The target was a LysR family transcriptional regulator from Gammaproteobacteria, possibly just one domain of it.

Target sequence: MQHELSAISIFVTVVEAGSFVKAAEQLHLTRSAISKNIARLEDQLGVALFKRTTRSLSMTDEGALFYEHSRRALSEISVHDKFHRTLILSGFCLLKIAKIS

Starting nanobody binder, numbered sequentially along the chain: QVQLVESGGGLVQAGGSLRLSCAASGRSYIVFLTGWFRQAPGKEREIVGAIRRPNGRTYYADSVRGRVTISRDYAQNTVYLQMNSLKPEDTAVYYCAAGSGINFDAVPREDQYDYWGQGTQVTVSS

Computed backbone of the complex, before any changes:
């Protein structure tokens, strides 16, 4: 549960920052840690979220759709964090919903 | 897959303004990078500017910096190019282009754009 929420938050940060380097700086993590979390998330989902090249970083279809759902879910969790921690525990359902084929 | 339709081109006098629109349809959720390009007769196509979807970060070519603004209307899935203080050298066919890339190099490259509109003519008279 908490691993998935952390990995999802890292993924959203990479997309919004536009690079693993900038996401690592924002999150105070190493680039290696970012890469490991993304790889773990991709393994759990069974899909690639990024197209991997040496020169560019772009979204797969699955990555783009997962980003939209993840951004929305994280926004809702943040809103409810003040009053109800139960929504954090429900983040598991987001991973099942974002299973895109 | 993604269809792009430009509009808003036309004839305008030097010093005037135009706003170009780029409407995206189809699999528009894949579009993270939208760029405006232009090609004058006998010249190579060149970037005018670009905008990223998540945070609205923009890039502008030096030849147009300070005279153009790129903005996005998320409700209408449309990107705009506002051009002010137009000069005869701005005369060109303007193209909208879209891609799924999330990184923004110092100068966006044409190979980052997978989908292109058919273009709209802008003519600036002396």
């Amino acid at each position: 549960m908490q691993h998935e929420l952390s990995a999802i938050s890292i993924f959203v940060t990479v997309v919004e920052a536009g690079s693993f380097v900038k996401a690592a700086e924002q999150l105070h993590l190493t680039r290696s840690a970012i890469s490991k979390n993304i790889a773990r998330l991709e393994d759990q989902l069974g899909v690639a979220l990024f197209k991997r090249t040496t020169r560019s970083l772009s979204m797969t279809d699955e990555g783009a759709l997962f980003y939209e759902h993840s951004r929305r879910a994280l926004s809702e969790i943040s809103v409810h964090d003040k009053f109800h921690r139960t929504l954090i525990l429900s983040g598991f359902c987001l991973l099942k919903i974002a299973k895109i084929s | 897959q993604v269809q792009l339709v430009e509009s808003g081109g036309g004839l305008v006098q030097a010093g005037g303004s135009l706003r170009l629109s780029c409407a995206a349809s189809g699999r528009s959720y894949i579009v993270f990078l939208t760029g405006w390009f232009r090609q004058a007769p006998g010249k190579e196509r060149e970037i005018v500017g670009a905008i990223r979807r998540p945070n609205g970060r923009t890039y502008y070519a030096d030849s147009v910096r300070g005279r153009v603004t790129i903005s996005r209307d998320y409700a209408q899935n449309t990107v705009y190019l506002q051009m002010n203080s137009l000069k005869p050298e701005d005369t060109a066919v303007y193209y909208c282009a879209a891609g799924s890339g999330i990184n923004f190099d110092a100068v966006p490259r044409e190979d980052q754009y997978d989908y292109w509109g058919q273009g709209t003519q802008v003519t600036v008279s002396s």

Every structure and binding verdict here came from computation, not experiment.

Swapping the binder's tyrosine 29 to proline, serine 100 to glycine and isoleucine 102 to tyrosine left a much weaker predicted binder than the starting design, which remained the reference. Tyr29 had hydrogen bonded to target Asp61, Ser100 to the backbone of target Met59, and Ile102 had nestled among target Val14, Val15, Gly18, Phe50, Leu57 and Met59. The variant had no reliable pose, so I could only infer that lost hydrogen bonds or an oversized ring at 102 hurt.

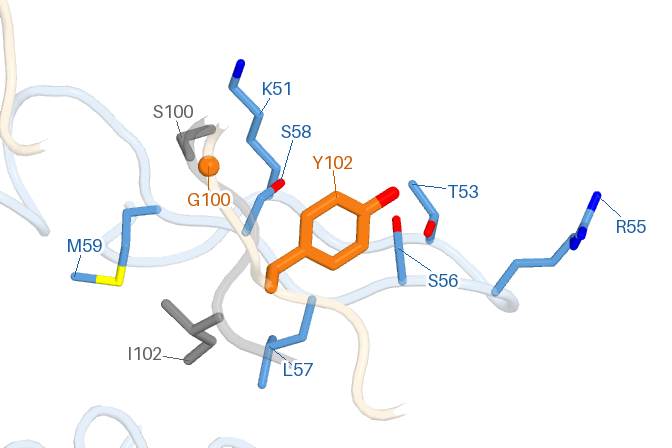
Isoleucine 102 to tyrosine and serine 100 to glycine, overlaid on the earlier pose near target Leu57 and Met59, with old side chains gray, new ones orange and target residues blue. In every panel, a dashed line is a polar contact in that particular model; the discussion ignores those that don't recur across predictions.

Tyrosine 29 to arginine with asparagine 103 to valine was a probable impairment. Arg29 replaced the hydrogen bond to target Asp61 with a salt bridge and still lay against target Ala64 and Leu65. Asn103 had bonded to the backbone of target Leu57, whereas valine, with no polar side chain, only grazed target Gly18. That lost bond may have outweighed the new charge pair.

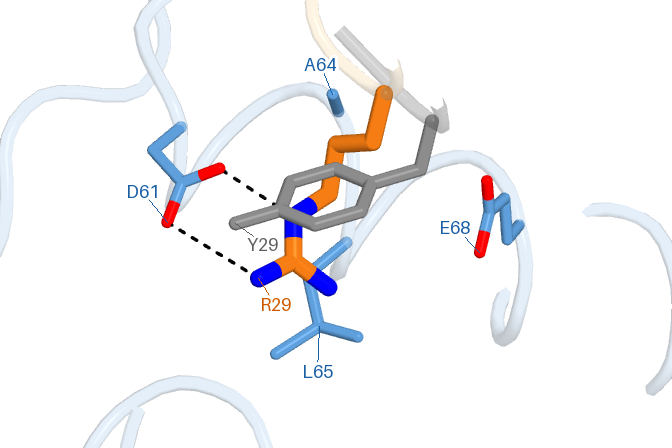
Tyrosine 29 to arginine beside target Asp61, Ala64 and Leu65.

In CDR1 and CDR3, phenylalanine 32 to isoleucine, isoleucine 102 to glutamate and asparagine 103 to histidine sharply weakened predicted binding. Phe32 had covered target Val15, Met59, Ala64 and Tyr67. No dependable pose emerged, but putting a charge into the greasy spot occupied by Ile102 seemed the likeliest problem.

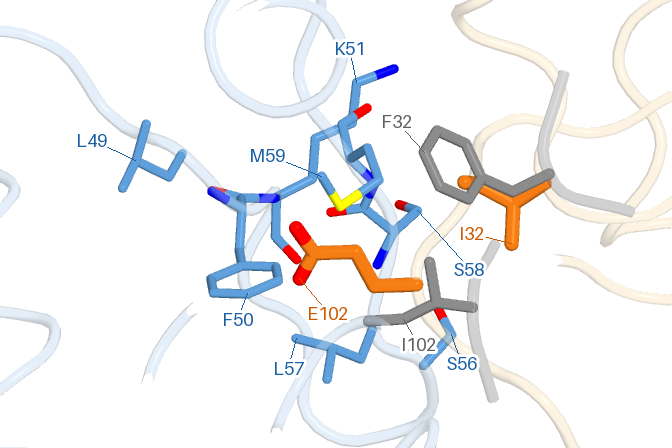
Isoleucine 102 to glutamate and phenylalanine 32 to isoleucine, overlaid on the earlier pose near target Phe50, Leu57 and Met59.

The variant with proline 54 to lysine and asparagine 103 to tyrosine was predicted to bind far worse than the reference. Pro54 had rested on target Glu16, a plausible partner for lysine, yet the complex could not be placed with confidence. Perhaps both newcomers were too bulky, or the backbone bond from Asn103 was missed again.

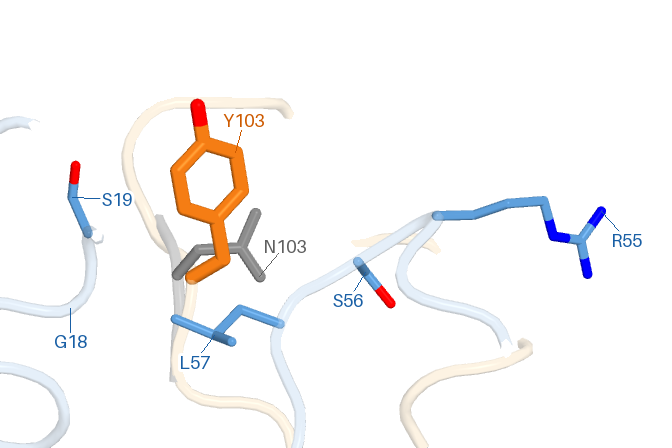
Asparagine 103 to tyrosine near target Gly18, Ser56 and Leu57.

Arginine 27 to tyrosine, tyrosine 29 to tryptophan and serine 100 to leucine left the binder much weaker in the model. Arg27 and Tyr29 had both engaged target Asp61, and this step removed the charge of one and the hydroxyl of the other. Leucine also could not copy the serine's side-chain bond to target Met59. Without a trustworthy pose, the blame could not be divided.

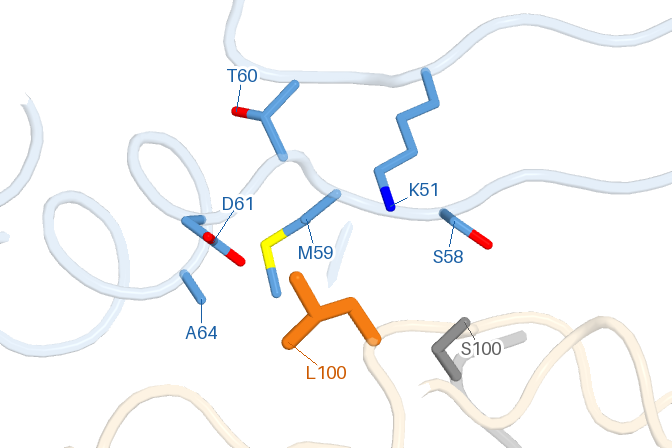
Serine 100 to leucine near target Lys51, Ser58 and Met59.

Asparagine 55 to glycine with isoleucine 102 to asparagine was a probable impairment, and a large one, with no settled pose. Asn55 had only brushed target Glu16, so suspicion fell mainly on position 102. Asparagine is close to isoleucine in size but polar, which suggested that the site needed a hydrophobic occupant.

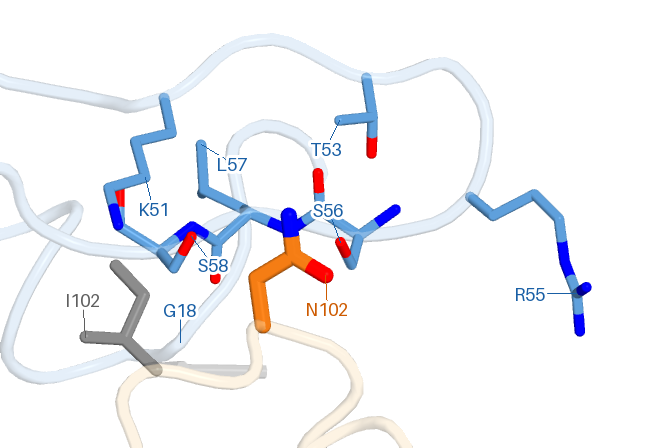
Isoleucine 102 to asparagine, overlaid on the earlier pose near target Gly18 and Leu57.

Arginine 27 to glutamate in CDR1 and serine 100 to glutamate in CDR3 greatly weakened computed binding. The first put a negative charge where a salt bridge to target Asp61 had been. The second put a long acid where a small serine had bonded to the target backbone. Repulsion and crowding were reasonable guesses, though there was no credible pose to check them against.

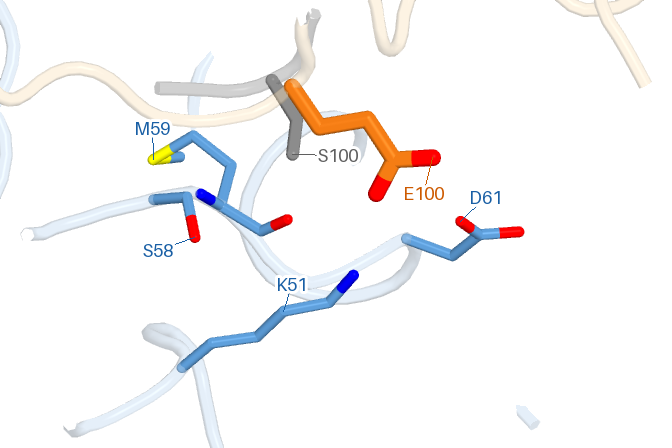
Serine 100 to glutamate, overlaid on the earlier pose near target Lys51, Met59 and Asp61.

With arginine 53 to lysine, proline 54 to alanine and alanine 106 to threonine, the variant was a better predicted binder and became the reference. Lys53 preserved the salt bridge to target Glu68. Ala54 touched target Val15 as well as Glu16, where proline had reached only Glu16, and position 106 had no lasting contact before or after. A small, less constrained residue at 54 may have let CDR2 settle closer, but no swap was tested alone.

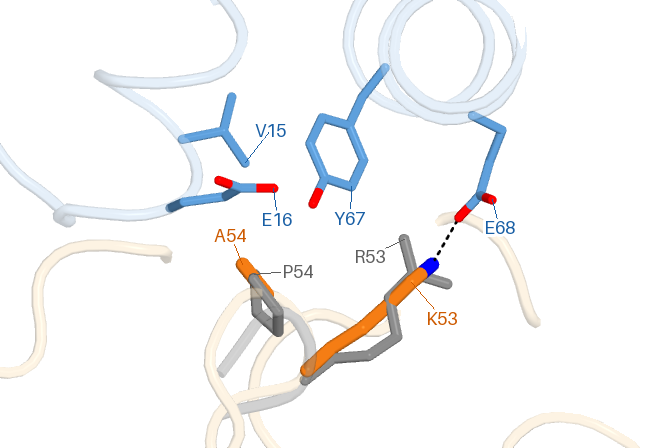
Proline 54 to alanine and arginine 53 to lysine beside target Val15, Glu16 and Glu68.

Phenylalanine 32 to proline and isoleucine 102 to proline left a far weaker predicted binder with no convincing pose. Both original residues had supplied hydrophobic contact around target Val15 and Met59, and Ile102 had also paired backbone to backbone with target Leu57. Proline lacks an amide hydrogen and restricts the chain, so it could have spoiled both the pairing and the loop shapes.

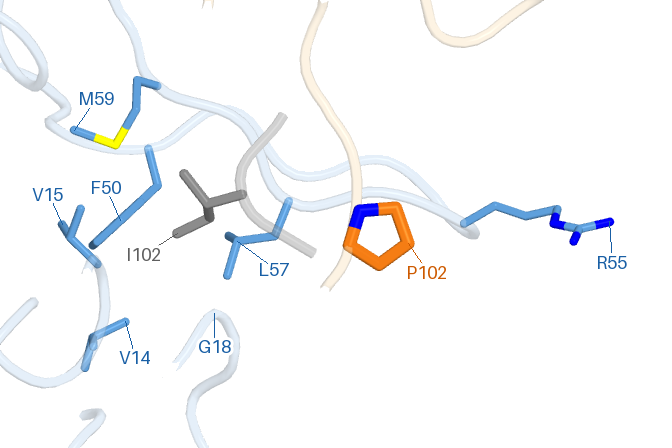
Isoleucine 102 to proline, overlaid on the earlier pose near target Val15, Phe50, Leu57 and Met59.

Arginine 52 to leucine with glutamine 112 to glutamate was a probable improvement, and both swaps were carried forward. Arg52, initially bonded to the target backbone, by now only skimmed target residues 15 to 18, and leucine made no persistent contact. Glu112 came within light reach of target Ser56. Elsewhere, Tyr29 and Ile30 gained contact with target Ala64, Asn103 bonded to the backbone of target Gly18, and Tyr29 stopped leaning on target Asp61. The benefit looked indirect, since the swapped residues' own contacts explained little.

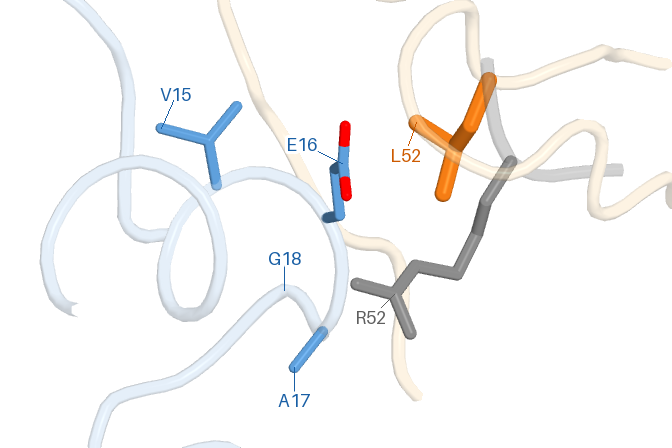
Arginine 52 to leucine near target Val15, Glu16, Ala17 and Gly18.

Across CDR1 and CDR3, arginine 27 to lysine, phenylalanine 32 to tryptophan and aspartate 111 to alanine severely weakened predicted binding. Lysine kept the charge but lost the salt bridge to target Asp61. Trp32 still met target Val15, Met59 and Tyr67 but lost Ala64, while position 111 stayed clear of the target. Ala54 also left target Val15, and Asn55 lost a bond to the backbone of target Glu16, so the larger ring may have nudged CDR2 away.

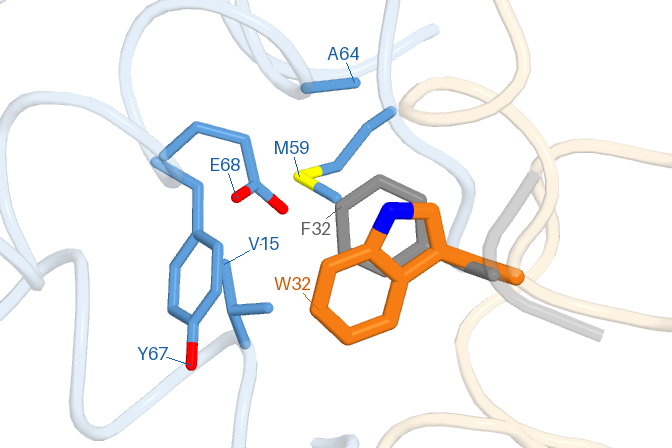
Phenylalanine 32 to tryptophan among target Val15, Met59, Ala64 and Tyr67.

The phenylalanine 32 to asparagine and isoleucine 102 to tryptophan variant was expected to bind far worse than the reference. Its placement was too uncertain to read contacts from. One hydrophobic contact with target Val15 and Met59 had turned polar and the other had grown much larger, and either could have disrupted the fit.

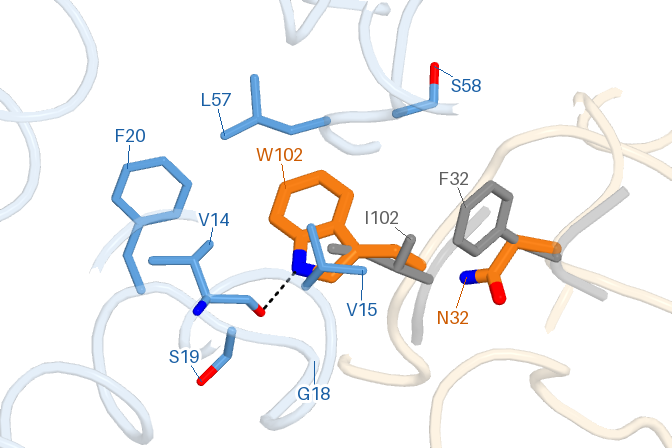
Isoleucine 102 to tryptophan and phenylalanine 32 to asparagine, with target Val14, Val15, Gly18 and Leu57.

Phenylalanine 32 to leucine and glycine 101 to threonine left a stronger predicted binder, which became the reference. Leu32 kept only target Met59 from the ring's broad footprint, although Ala54 now reached target Tyr67. Gly101 had hardly met the target, whereas Thr101 hydrogen bonded to target Ser56 and Ser58. A short hydroxyl side chain suits those serines and plausibly contributed to the gain.

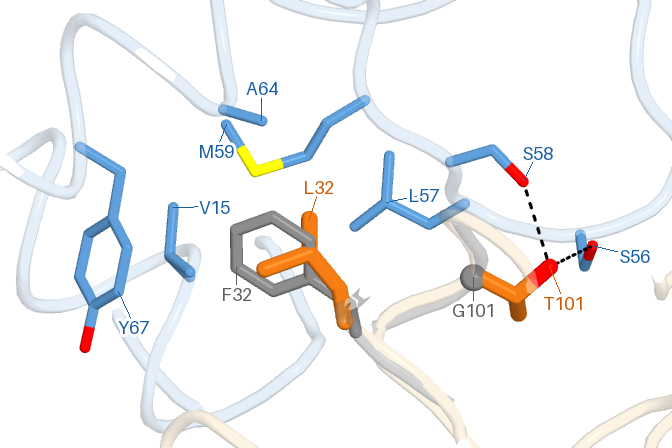
Phenylalanine 32 to leucine and glycine 101 to threonine near target Ser56, Ser58 and Met59.

Valine 31 to isoleucine with leucine 32 to phenylalanine was a probable wash, so the reference stayed. Neither residue at 31 held onto the target. The restored ring regained target Val15, Ala64 and Tyr67, while Lys53 renewed its salt bridge to target Glu68 and Ile102 touched target Phe50 again. In exchange, Ala54 lost target Tyr67 and Ser100 lost a hydrogen bond to target Lys51. Leucine and phenylalanine thus looked interchangeable here, pointing toward Thr101 as the source of the previous gain.

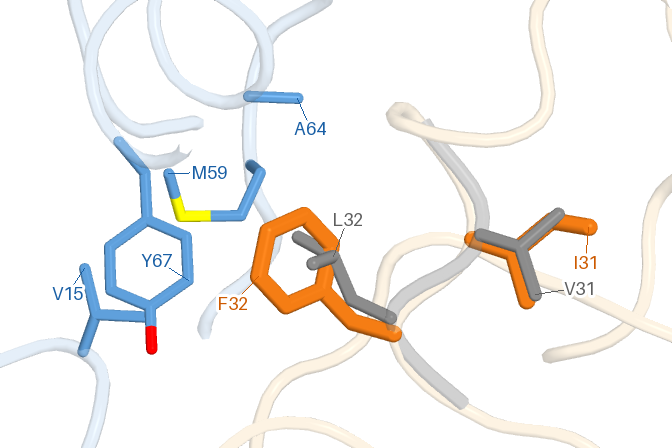
Leucine 32 to phenylalanine and valine 31 to isoleucine, with target Val15, Met59, Ala64 and Tyr67.

In CDR3, threonine 101 to asparagine and arginine 109 to glutamate left predicted binding about as it was, and neither was kept. Asn101 gave up the hydrogen bonds to target Ser56 and Ser58. Glu109 turned an unfavorable positive pairing with target Arg55 into a salt bridge, and the binder's Asp111 and Glu112 paired with that arginine too. Better charge matching may have offset the lost bonds.

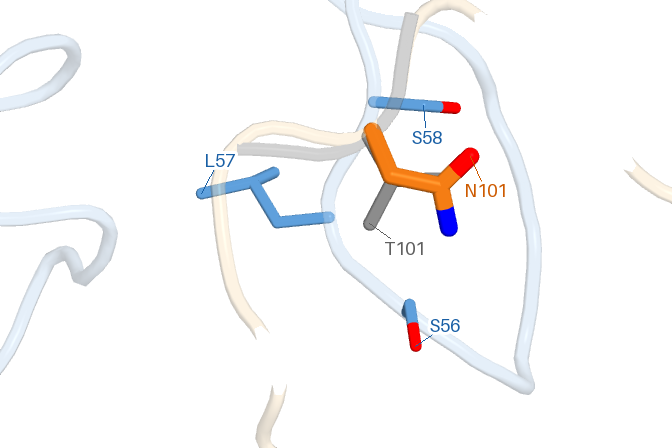
Threonine 101 to asparagine beside target Ser56, Leu57 and Ser58.

The variant with lysine 53 to tyrosine, alanine 54 to asparagine and aspartate 114 to tyrosine was a far worse predicted binder than the reference. Lys53 had only a glancing contact with target Glu68, while Tyr53 lay against target Tyr67 and bonded to target Arg71. Asn54 bonded to the backbone of target Val15 but lost alanine's contacts with target Glu16 and Tyr67. Position 114 stayed at the fringe of target Lys51. Meanwhile, the binder's framework Tyr74 lost its hold on target Glu68 and Arg71, so the bulkier CDR2 may have displaced better contacts than it made.

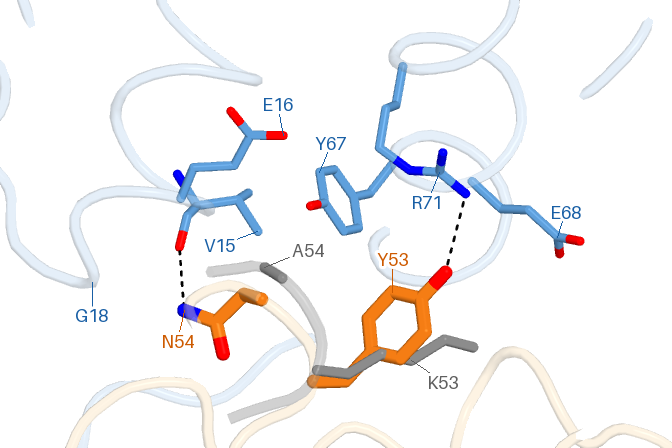
Alanine 54 to asparagine and lysine 53 to tyrosine near target Val15, Tyr67, Glu68 and Arg71.

The best design was therefore the reference carrying Leu32, Leu52, Lys53, Ala54, Thr101, Thr106 and Glu112. It had a confidently modelled interface and was predicted to bind far better than the start.

Final sequence: QVQLVESGGGLVQAGGSLRLSCAASGRSYIVLLTGWFRQAPGKEREIVGAILKANGRTYYADSVRGRVTISRDYAQNTVYLQMNSLKPEDTAVYYCAAGSTINFDTVPREDEYDYWGQGTQVTVSS

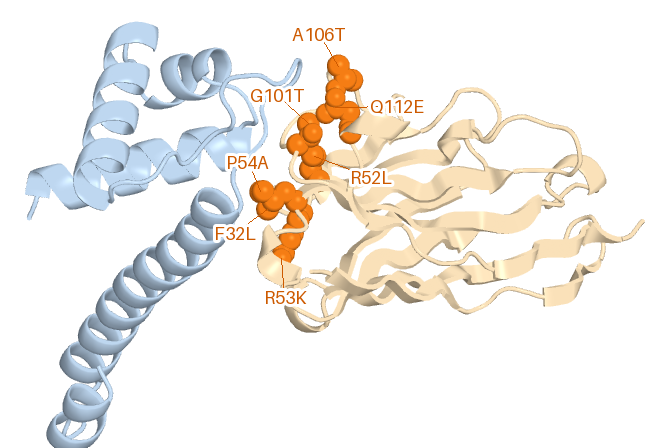
The final complex, with the target pale blue, the binder pale orange and side chains that differ from the start as orange spheres.

Overall, the predictions favored a CDR3 running closely along target residues 56 to 59. That meant small hydroxyl side chains at binder positions 100 and 101, isoleucine at 102 against target Val15, Leu57 and Met59, and asparagine at 103 to bond with the target backbone. Thr106 and Glu112 ended up adding hydrogen bonds to target Ser56. An acid at 109 suited target Arg55 but showed no net gain in the one combination tried.

Outside CDR3, the models favored leucine or phenylalanine at binder position 32 against target Met59, Tyr29 and Ile30 around target Ala64, a small alanine at 54, and room for Tyr74 to reach target Glu68 and Arg71. They disfavored variants that replaced Ser100, Ile102 or Asn103, enlarged position 54, or put tryptophan, proline or asparagine at 32. Replacing Arg27 also went with losses, although its salt bridge was absent from the final model. Since every step combined swaps, these preferences were inferences rather than isolated effects.